# Interface edits in a minibinder against a PaaI family thioesterase

A histidine distinguished the binding site on the target, a PaaI family thioesterase from Actinomycetes. Set among leucine and phenylalanine side chains on the target's strands, its ring offered both a packing surface and a hydrogen-bonding partner.

Target sequence: MPRVRFGSRSLPTGKKGSLDVSETHLEQETVYDRLGDLPPVAELISWKLLGLDRAANSIHLSFTAAKEFTNPGGTVHGGFITAMLDECMGSAVVGLTEAEFLPSTISMTTDFIKPVFVGEVFGEGRITSMGGKSAFLEGKLTDAGGTTLARSVAAYRLLPWPEHLKPRPKRG

Starting binder, 73 residues: SKEFEYIIKNAKIFAEKNPELGKKVVEILEKEGPGPDEKKVEWLLYLANAGTPESRKRAIAELRKLVEEAERR

Structure prediction before any mutation:
């Protein structure tokens, strides 16, 4: 917690990586470093934070699609693709609001564009608009080269963050 | 490790788009590994391959700085 007026909530900690000041909106050290354990679904799909881009209002993640996620033809089941997209967009709310809100999915619409295979999958969640009680987001999955594999739009309810799960204060 | 193998693979994908810099990145990774900057290299390669035009430009500049530092040693 910031203390007197000398401690700001966004204190520079030297933990924003090696990027210079012109790139301060690109962050790898996020509120996630101050939260507890990942939920089981995040572990199942190998949720991994790559970084935040505050100028783009986005979070960037990777996942590992397991063999157990596949259809008989060897491509990833659409339900798991949708779960990855839901994590991208929900994680954007958590990361970009500094865990002020717990996102709860109201609706999603997903386009499945290209097959997803076992292995590394990249994801992006972006806040497109935010009100007091709800937020609208876009999600995208890509391969390592940036080719879009799936995309989604969603609406989320913004619930109060549970008091017992509040992030630890930033270090000074 | 498997995560490091992914990083090398992503560097090779970057080298398809930026052969001059990308080949140097692959060479350094294969010989020396990313070391303590593994997460930073992973993030920069992602941005260089899949980021917005602005993020890609910044990531490439930062990767170039890392390569230059490695070559001075």
């Amino acid at each position: 917690m910031p203390r007197v007026r000398f401690g700001s909530r966004s204190l520079p900690t030297g933990k924003k990586g090696s990027l210079d000041v012109s790139e301060t909106h690109l962050e790898q050290e996020t509120v996630y470093d101050r939260l507890g354990d990942l939920p089981p679904v995040a572990e199942l799909i190998s949720w991994k934070l790559l970084g935040l881009d505050r100028a783009a209002n986005s979070i960037h993640l990777s996942f590992t699609a397991a063999k157990e996620f596949t259809n008989p033809g060897g491509t990833v089941h659409g339900g798991f693709i949708t779960a990855m997209l839901d994590e991208c967009m929900g994680s954007a709310v958590v990361g970009l609001t500094e865990a002020e809100f717990l996102p709860s999915t109201i609706s999603m619409t997903t386009d499945f564009i290209k097959p997803v295979f076992v292995g590394e999958v990249f994801g992006e969640g972006r806040i497109t608009s935010m009100g007091g009680k709800s937020a609208f987001l876009e999600g995208k999955l890509t391969d390592a080269g940036g080719t879009t594999l799936a995309r989604s739009v969603a609406a989320y309810r913004l619930l109060p963050w549970p008091e017992h799960l509040k992030p630890r204060p930033k270090r000074g | 490790s498997k995560e490091f193998e992914y990083i090398i693979k992503n560097a090779k994908i970057f080298a398809e788009k930026n052969p001059e810099l990308g080949k140097k990145v692959v060479e350094i990774l294969e010989k020396e590994g990313p070391g303590p900057d593994e997460k930073k290299v992973e993030w920069l390669l992602y941005l260089a391959n899949a980021g917005t035009p602005e993020s890609r430009k910044r990531a490439i500049a930062e990767l170039r700085k890392l390569v230059e530092e490695a070559e001075r040693r």

All structures and outcomes were computed, so statements about binding describe modelled interfaces that no experiment has tested.

Binder helix 3 lay across target Leu50, His60 and Phe122, with helices 1 and 4 adding further contacts. Each round was compared with the reference, the best design up to that point.

## The strand face and its borders

In round 1, Lys40Glu with Trp43Gln was predicted to bind far worse. On helix 3, Trp43 had rested against target Gln28, Leu50, Gly51 and His60, while Lys40 only grazed Gln28. The variant could not be placed reliably on the target. Glutamine probably could not replace the broad aromatic surface, although the charge reversal was not tested separately.

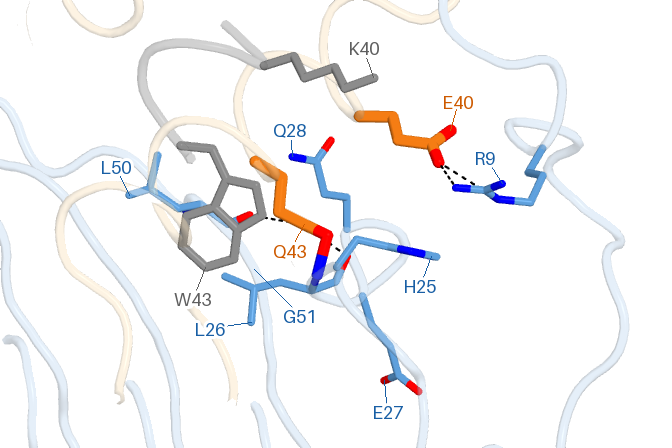
Trp43Gln and Lys40Glu near target Gln28, Leu50 and Gly51, with old side chains gray, new ones orange and target residues blue. These views use one predicted model apiece and draw its polar contacts as dashes; the description keeps to bonds found in a majority of the models.

Round 2 paired Ser55Ala with Glu62Val on helix 4 and gave a large predicted loss. Ser55 had hydrogen-bonded to target Asp53, and Glu62 had touched target Leu19, close to the like charge of Glu23. No dependable binding mode remained. Losing the serine hydroxyl may have cost more than any relief of charge repulsion returned.

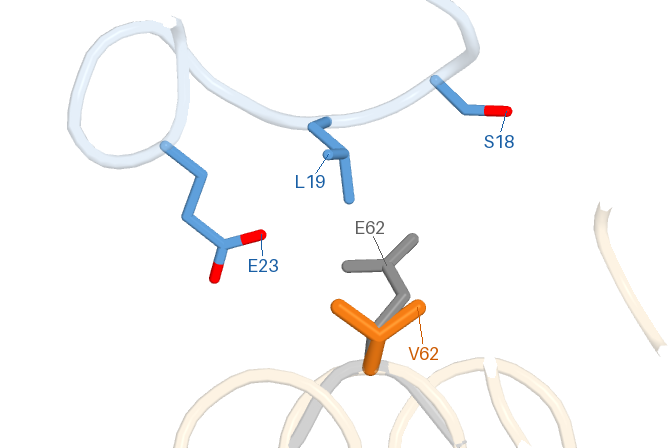
Glu62Val, laid onto the reference pose, beside target Ser18, Leu19 and Glu23.

Ile13Val, Lys17Phe and Lys39Leu, the edits of round 3, badly underperformed in silico. On helix 1, Ile13 had contacted target Ala144 and Lys17 had hydrogen-bonded to the backbone of target Gly145. The backbone of binder Lys39 had bonded to target Gln28. The variant's placement was uncertain, possibly because valine has less reach and a phenylalanine side chain cannot donate a hydrogen bond.

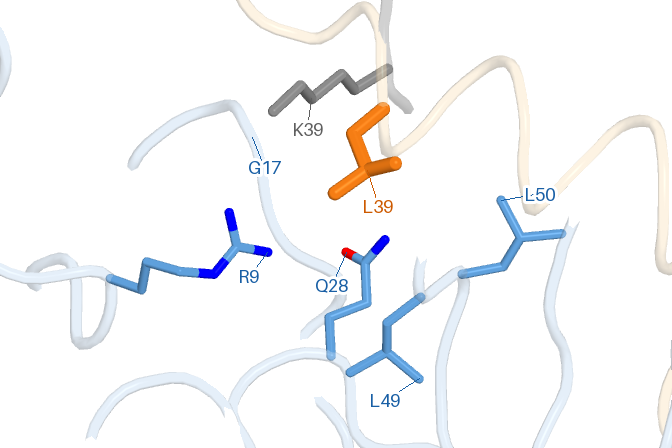
Lys39Leu beside target Gln28, Leu49 and Leu50.

Round 4 introduced Glu3Ala and Lys65Arg, which were expected to reduce affinity. The salt bridge from binder Glu3 to target Lys48 gave way to a faint alanine contact, and Arg65 lost the lysine's marginal contact with target Asp20. Binder Trp43 gained packing against target Leu26, but this apparently did not offset the missing charge pair.

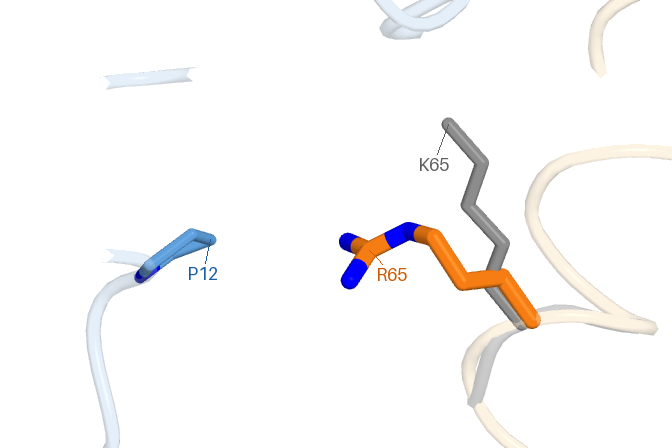
Lys65Arg near target Pro12, with the old binder laid onto the new pose.

A large predicted loss followed Tyr6Phe, Tyr46Trp and Asn49Asp in round 5. Binder Tyr6 had leaned on target Glu120. Tyr46 had covered target Leu50, His60 and Phe122 and hydrogen-bonded to the histidine, while Asn49 had bonded to the backbone of target Ala144. No credible complex formed. Tryptophan may have been too bulky, and aspartate lacks asparagine's hydrogen-bond donor.

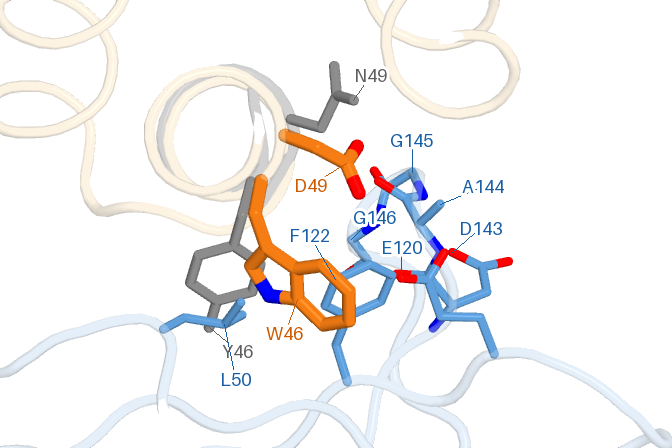
Tyr46Trp and Asn49Asp, laid onto the reference pose, near target Leu50, Phe122, Ala144 and Gly145.

With Lys40Arg, Tyr46Phe and Arg58Leu, the round 6 design was predicted to bind much worse. Lys40 had only brushed target Gln28, as Arg58 had target Ser22 and Leu26. Phe46 kept the ring but lacked the hydroxyl that had bonded to target His60. The variant had no reliable placement, and the old contacts did not establish which edit was responsible.

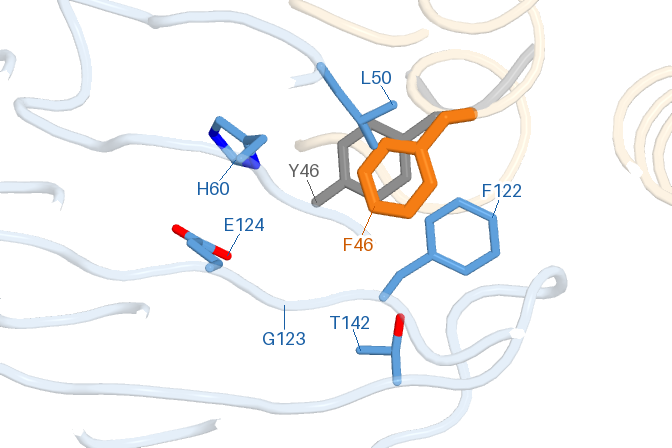
Tyr46Phe, laid onto the reference pose, against target Leu50, His60 and Phe122.

Round 7 combined Asn10Phe, Glu42Ala and Asn49Val and was expected to reduce affinity sharply. Phe10 traded a hydrogen bond to target Glu120 for packing against Phe122 and Ala144. Ala42 lost both the salt bridge to target Lys48 and the contact with Leu50. Val49 still touched target Gly145 but made no bond to Ala144. The binder shifted, bringing its Tyr6 against target Leu50, Ser62 and Phe122. The new contacts seemed a poor substitute for the original polar anchors.

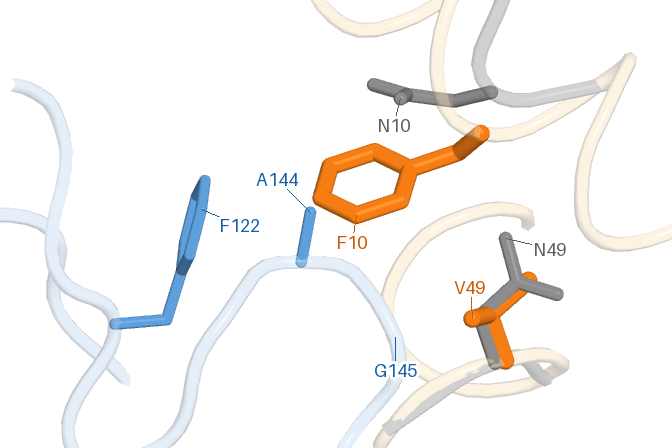
Asn10Phe and Asn49Val near target Phe122, Ala144 and Gly145, with the old binder laid onto the new pose.

In round 8, Asn10Ser, Lys39Ile and Glu62Tyr left predicted binding about the same. The shorter Ser10 lost the hydrogen bond to target Glu120, Ile39 met target Leu50 instead of bonding to Gln28, and Tyr62 left target Leu19 to skim Asp20 and Thr24. Binder Tyr46 withdrew from target Leu50 and His60. New packing may have compensated, with Lys40 against target Gln28 and Trp43 against target Leu26 and Glu27. The edits were not kept.

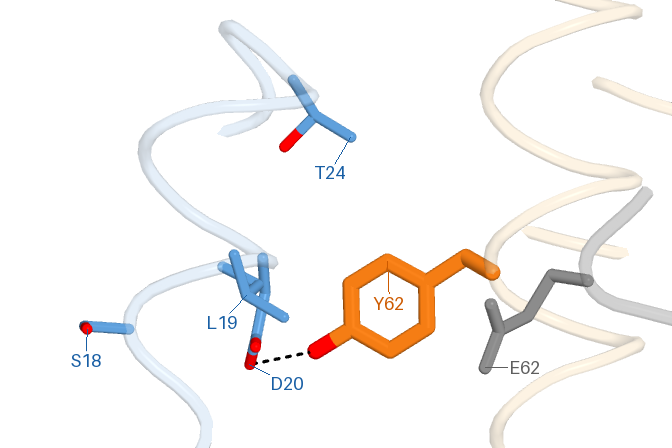
Glu62Tyr near target Leu19, Asp20 and Thr24.

Glu3Asp and Glu42Gln, in round 9, underperformed by a wide margin in silico. Both binder glutamates had formed salt bridges with target Lys48, and the variant found no well-defined position. Aspartate is shorter and glutamine is neutral, so these conservative edits plausibly undermined the same charge pairing from both sides.

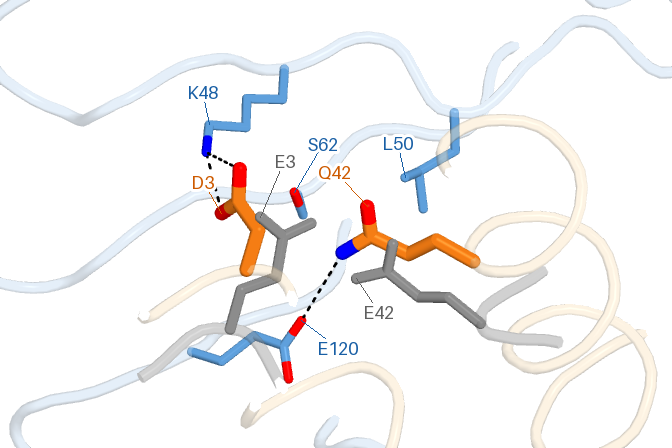
Glu42Gln and Glu3Asp near target Lys48, Leu50 and Glu120.

## Helix 3 and the target segment around Thr24

Round 10 applied Glu32Met and Lys40His to the starting design and produced a large predicted gain. Where Lys40 had grazed target Gln28, His40 hydrogen-bonded to the backbone of Thr24. The binder moved, and its Trp43 bonded to the backbone of target Glu23 and settled against Thr24 and Leu26. Binder Lys39 and Trp43 released target Gln28, and Ile13 left target Ala144. Position 32, on helix 2, had no persistent contact before or after, so the histidine offered the more visible explanation, though neither edit was isolated. This design became the reference.

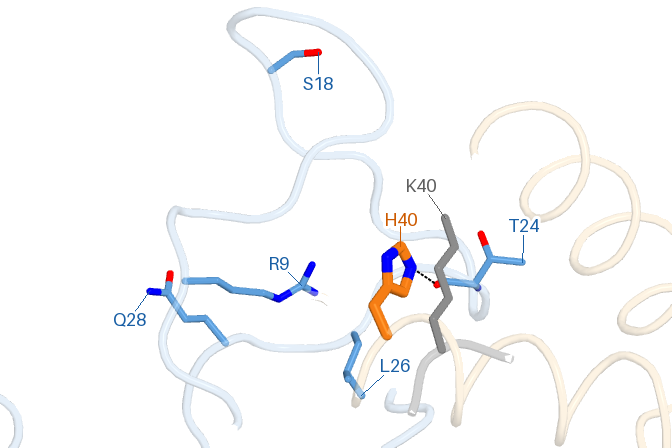
Lys40His near target Thr24, Leu26 and Gln28.

Asn10His, Pro36Ser and Ala59Leu were added in round 11, and the variant was predicted to bind far worse. Asn10 had hydrogen-bonded to target Glu120, Ala59 had just reached target Thr24, and Pro36 had no lasting contact. The complex could not be modelled with confidence. Crowding by leucine or a looser binder loop without proline were possible causes.

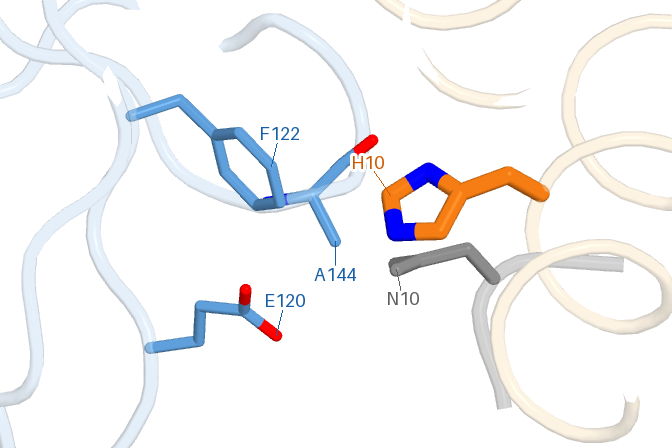
Asn10His near target Glu120, Phe122 and Ala144.

Round 12, with Pro34Met and Leu44Gln, brought a steep predicted loss. Loop position 34 stayed clear of the target. Gln44 replaced leucine's packing against target Thr24 with a hydrogen bond to its backbone. Binder His40 lost its own bond there and touched target His25, while Trp43 lost its hold on target Glu23 and Thr24. The new polar group may have displaced more useful interactions.

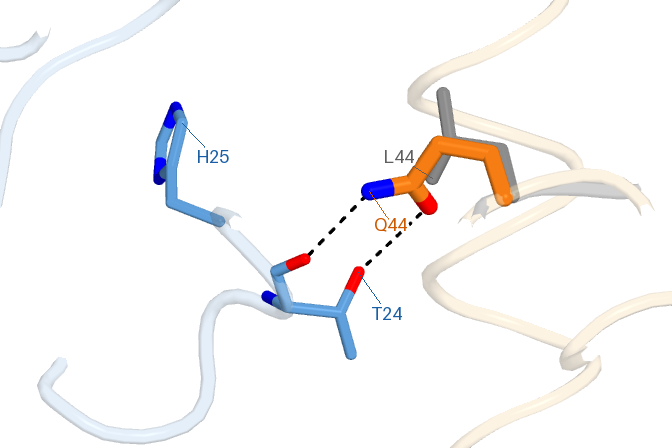
Leu44Gln beside target Thr24 and His25.

## The target's Gly145 loop and His60 surface

In round 13, Tyr6Asp, Ala50Val and Arg56Ile were expected to reduce affinity greatly. Asp6 put a negative charge near target Glu120, where the tyrosine had packed. Val50 pressed more fully against target Thr142 and Gly146, while Ile56 lost a slight contact with target Gly145. The binder shifted, its Ile13, Lys17 and Ile28 meeting target Ala144, Gly145 and Phe6, respectively, as His40 and Trp43 lost their hydrogen bonds to the target backbone. Those losses and the repulsion probably outweighed the added packing.

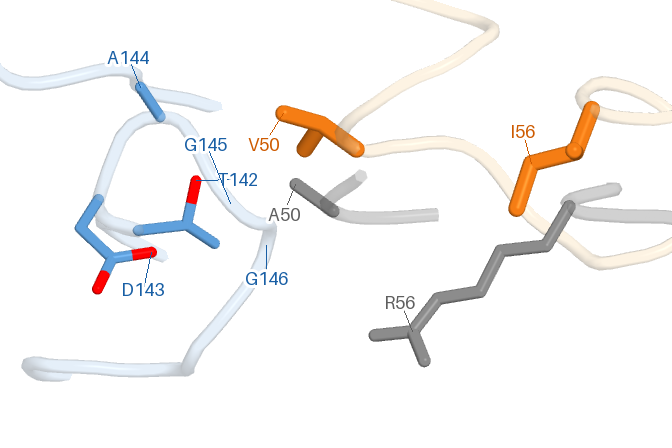
Ala50Val and Arg56Ile near target Thr142, Gly145 and Gly146.

Glu38Ile, His40Lys and Trp43Tyr, in round 14, outperformed the reference in silico. Tyr43 kept the tryptophan's packing against target Leu26, Leu50, Gly51 and His60, gave up Glu23 and Thr24, and reached Gln28. It also hydrogen-bonded to His60, as binder Tyr46 ceased to. The restored Lys40 merely grazed target Gln28, and position 38 remained without a stable contact.

As the binder shifted, Ile13 regained target Ala144 and Lys39 its backbone bond to target Gln28. Leu44 left target Thr24, and Leu47 moved from target Glu23 to Leu26. Tyrosine's ring and hydroxyl plausibly suited this mixed surface, although their contribution was not isolated. All three edits were carried forward.

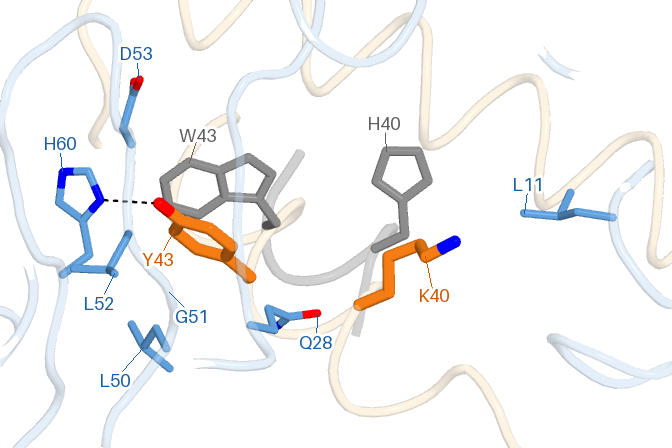
Trp43Tyr and His40Lys near target Gln28, Leu50, Gly51 and His60.

Round 15 tested Gly35Glu and Leu47Gln, for a large predicted loss. Gly35 had lightly touched target Arg5 and Phe6, whereas Glu35 made no lasting contact. Gln47 gave up leucine's packing against target Leu26 and only skimmed His60, and the binder moved. Losing that hydrophobic contact, or the backbone freedom of glycine, could account for the result.

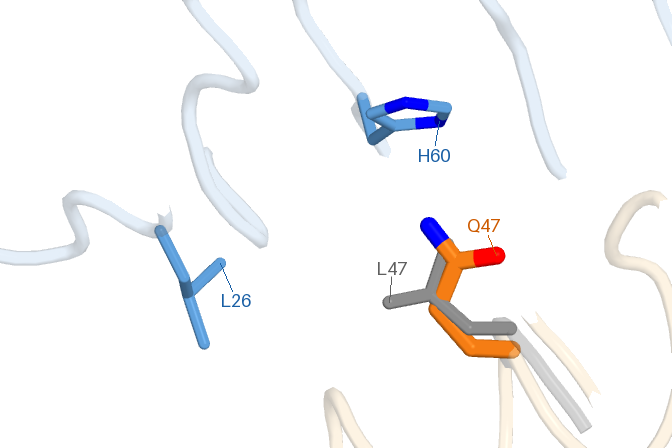
Leu47Gln near target Leu26 and His60.

## The interface as a whole

The round 14 design was the best overall and was predicted to bind far better than the start, from which it differed by Glu32Met, Glu38Ile and Trp43Tyr.

Final sequence: SKEFEYIIKNAKIFAEKNPELGKKVVEILEKMGPGPDIKKVEYLLYLANAGTPESRKRAIAELRKLVEEAERR

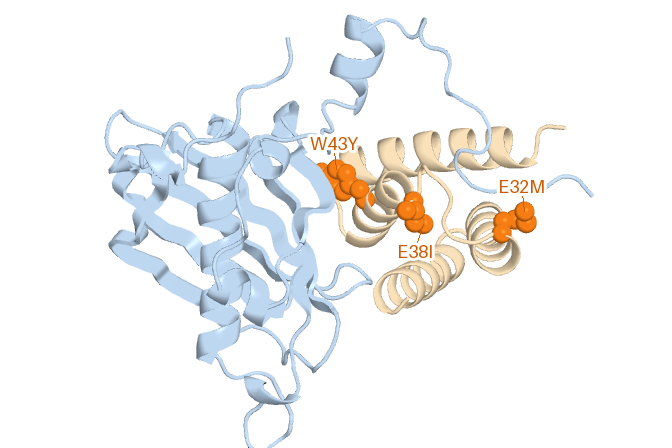
The final complex, with the target pale blue, the binder pale orange and side chains that differ from the start as orange spheres.

The predictions favored aromatic residues at binder positions 43 and 46 over target Leu50 and His60, with tyrosine at both in the best design and Leu47 against target Leu26. They also favored glutamates at positions 3 and 42 near target Lys48, although only Glu42 formed a salt bridge in the final model. Helix 1 supplied Tyr6 and Asn10 for target Glu120, and Ile13 and Lys17 for target Ala144 and Gly145.

The final model also placed hydrophobic side chains against the target's N-terminal loop. Binder Val25, Ile28, Leu29, Val41, Leu66 and Val67 gathered around target Phe6, and Met32 lay along target Arg3 to Arg5, though no round isolated the value of these contacts.

Because edits always came in groups, the cautions were inferences. The predictions disfavored glutamine at packing positions 43, 44 and 47, an added acid facing target Glu120, weakened pairing with target Lys48, and extra hydrophobic contact obtained at the expense of several polar anchors.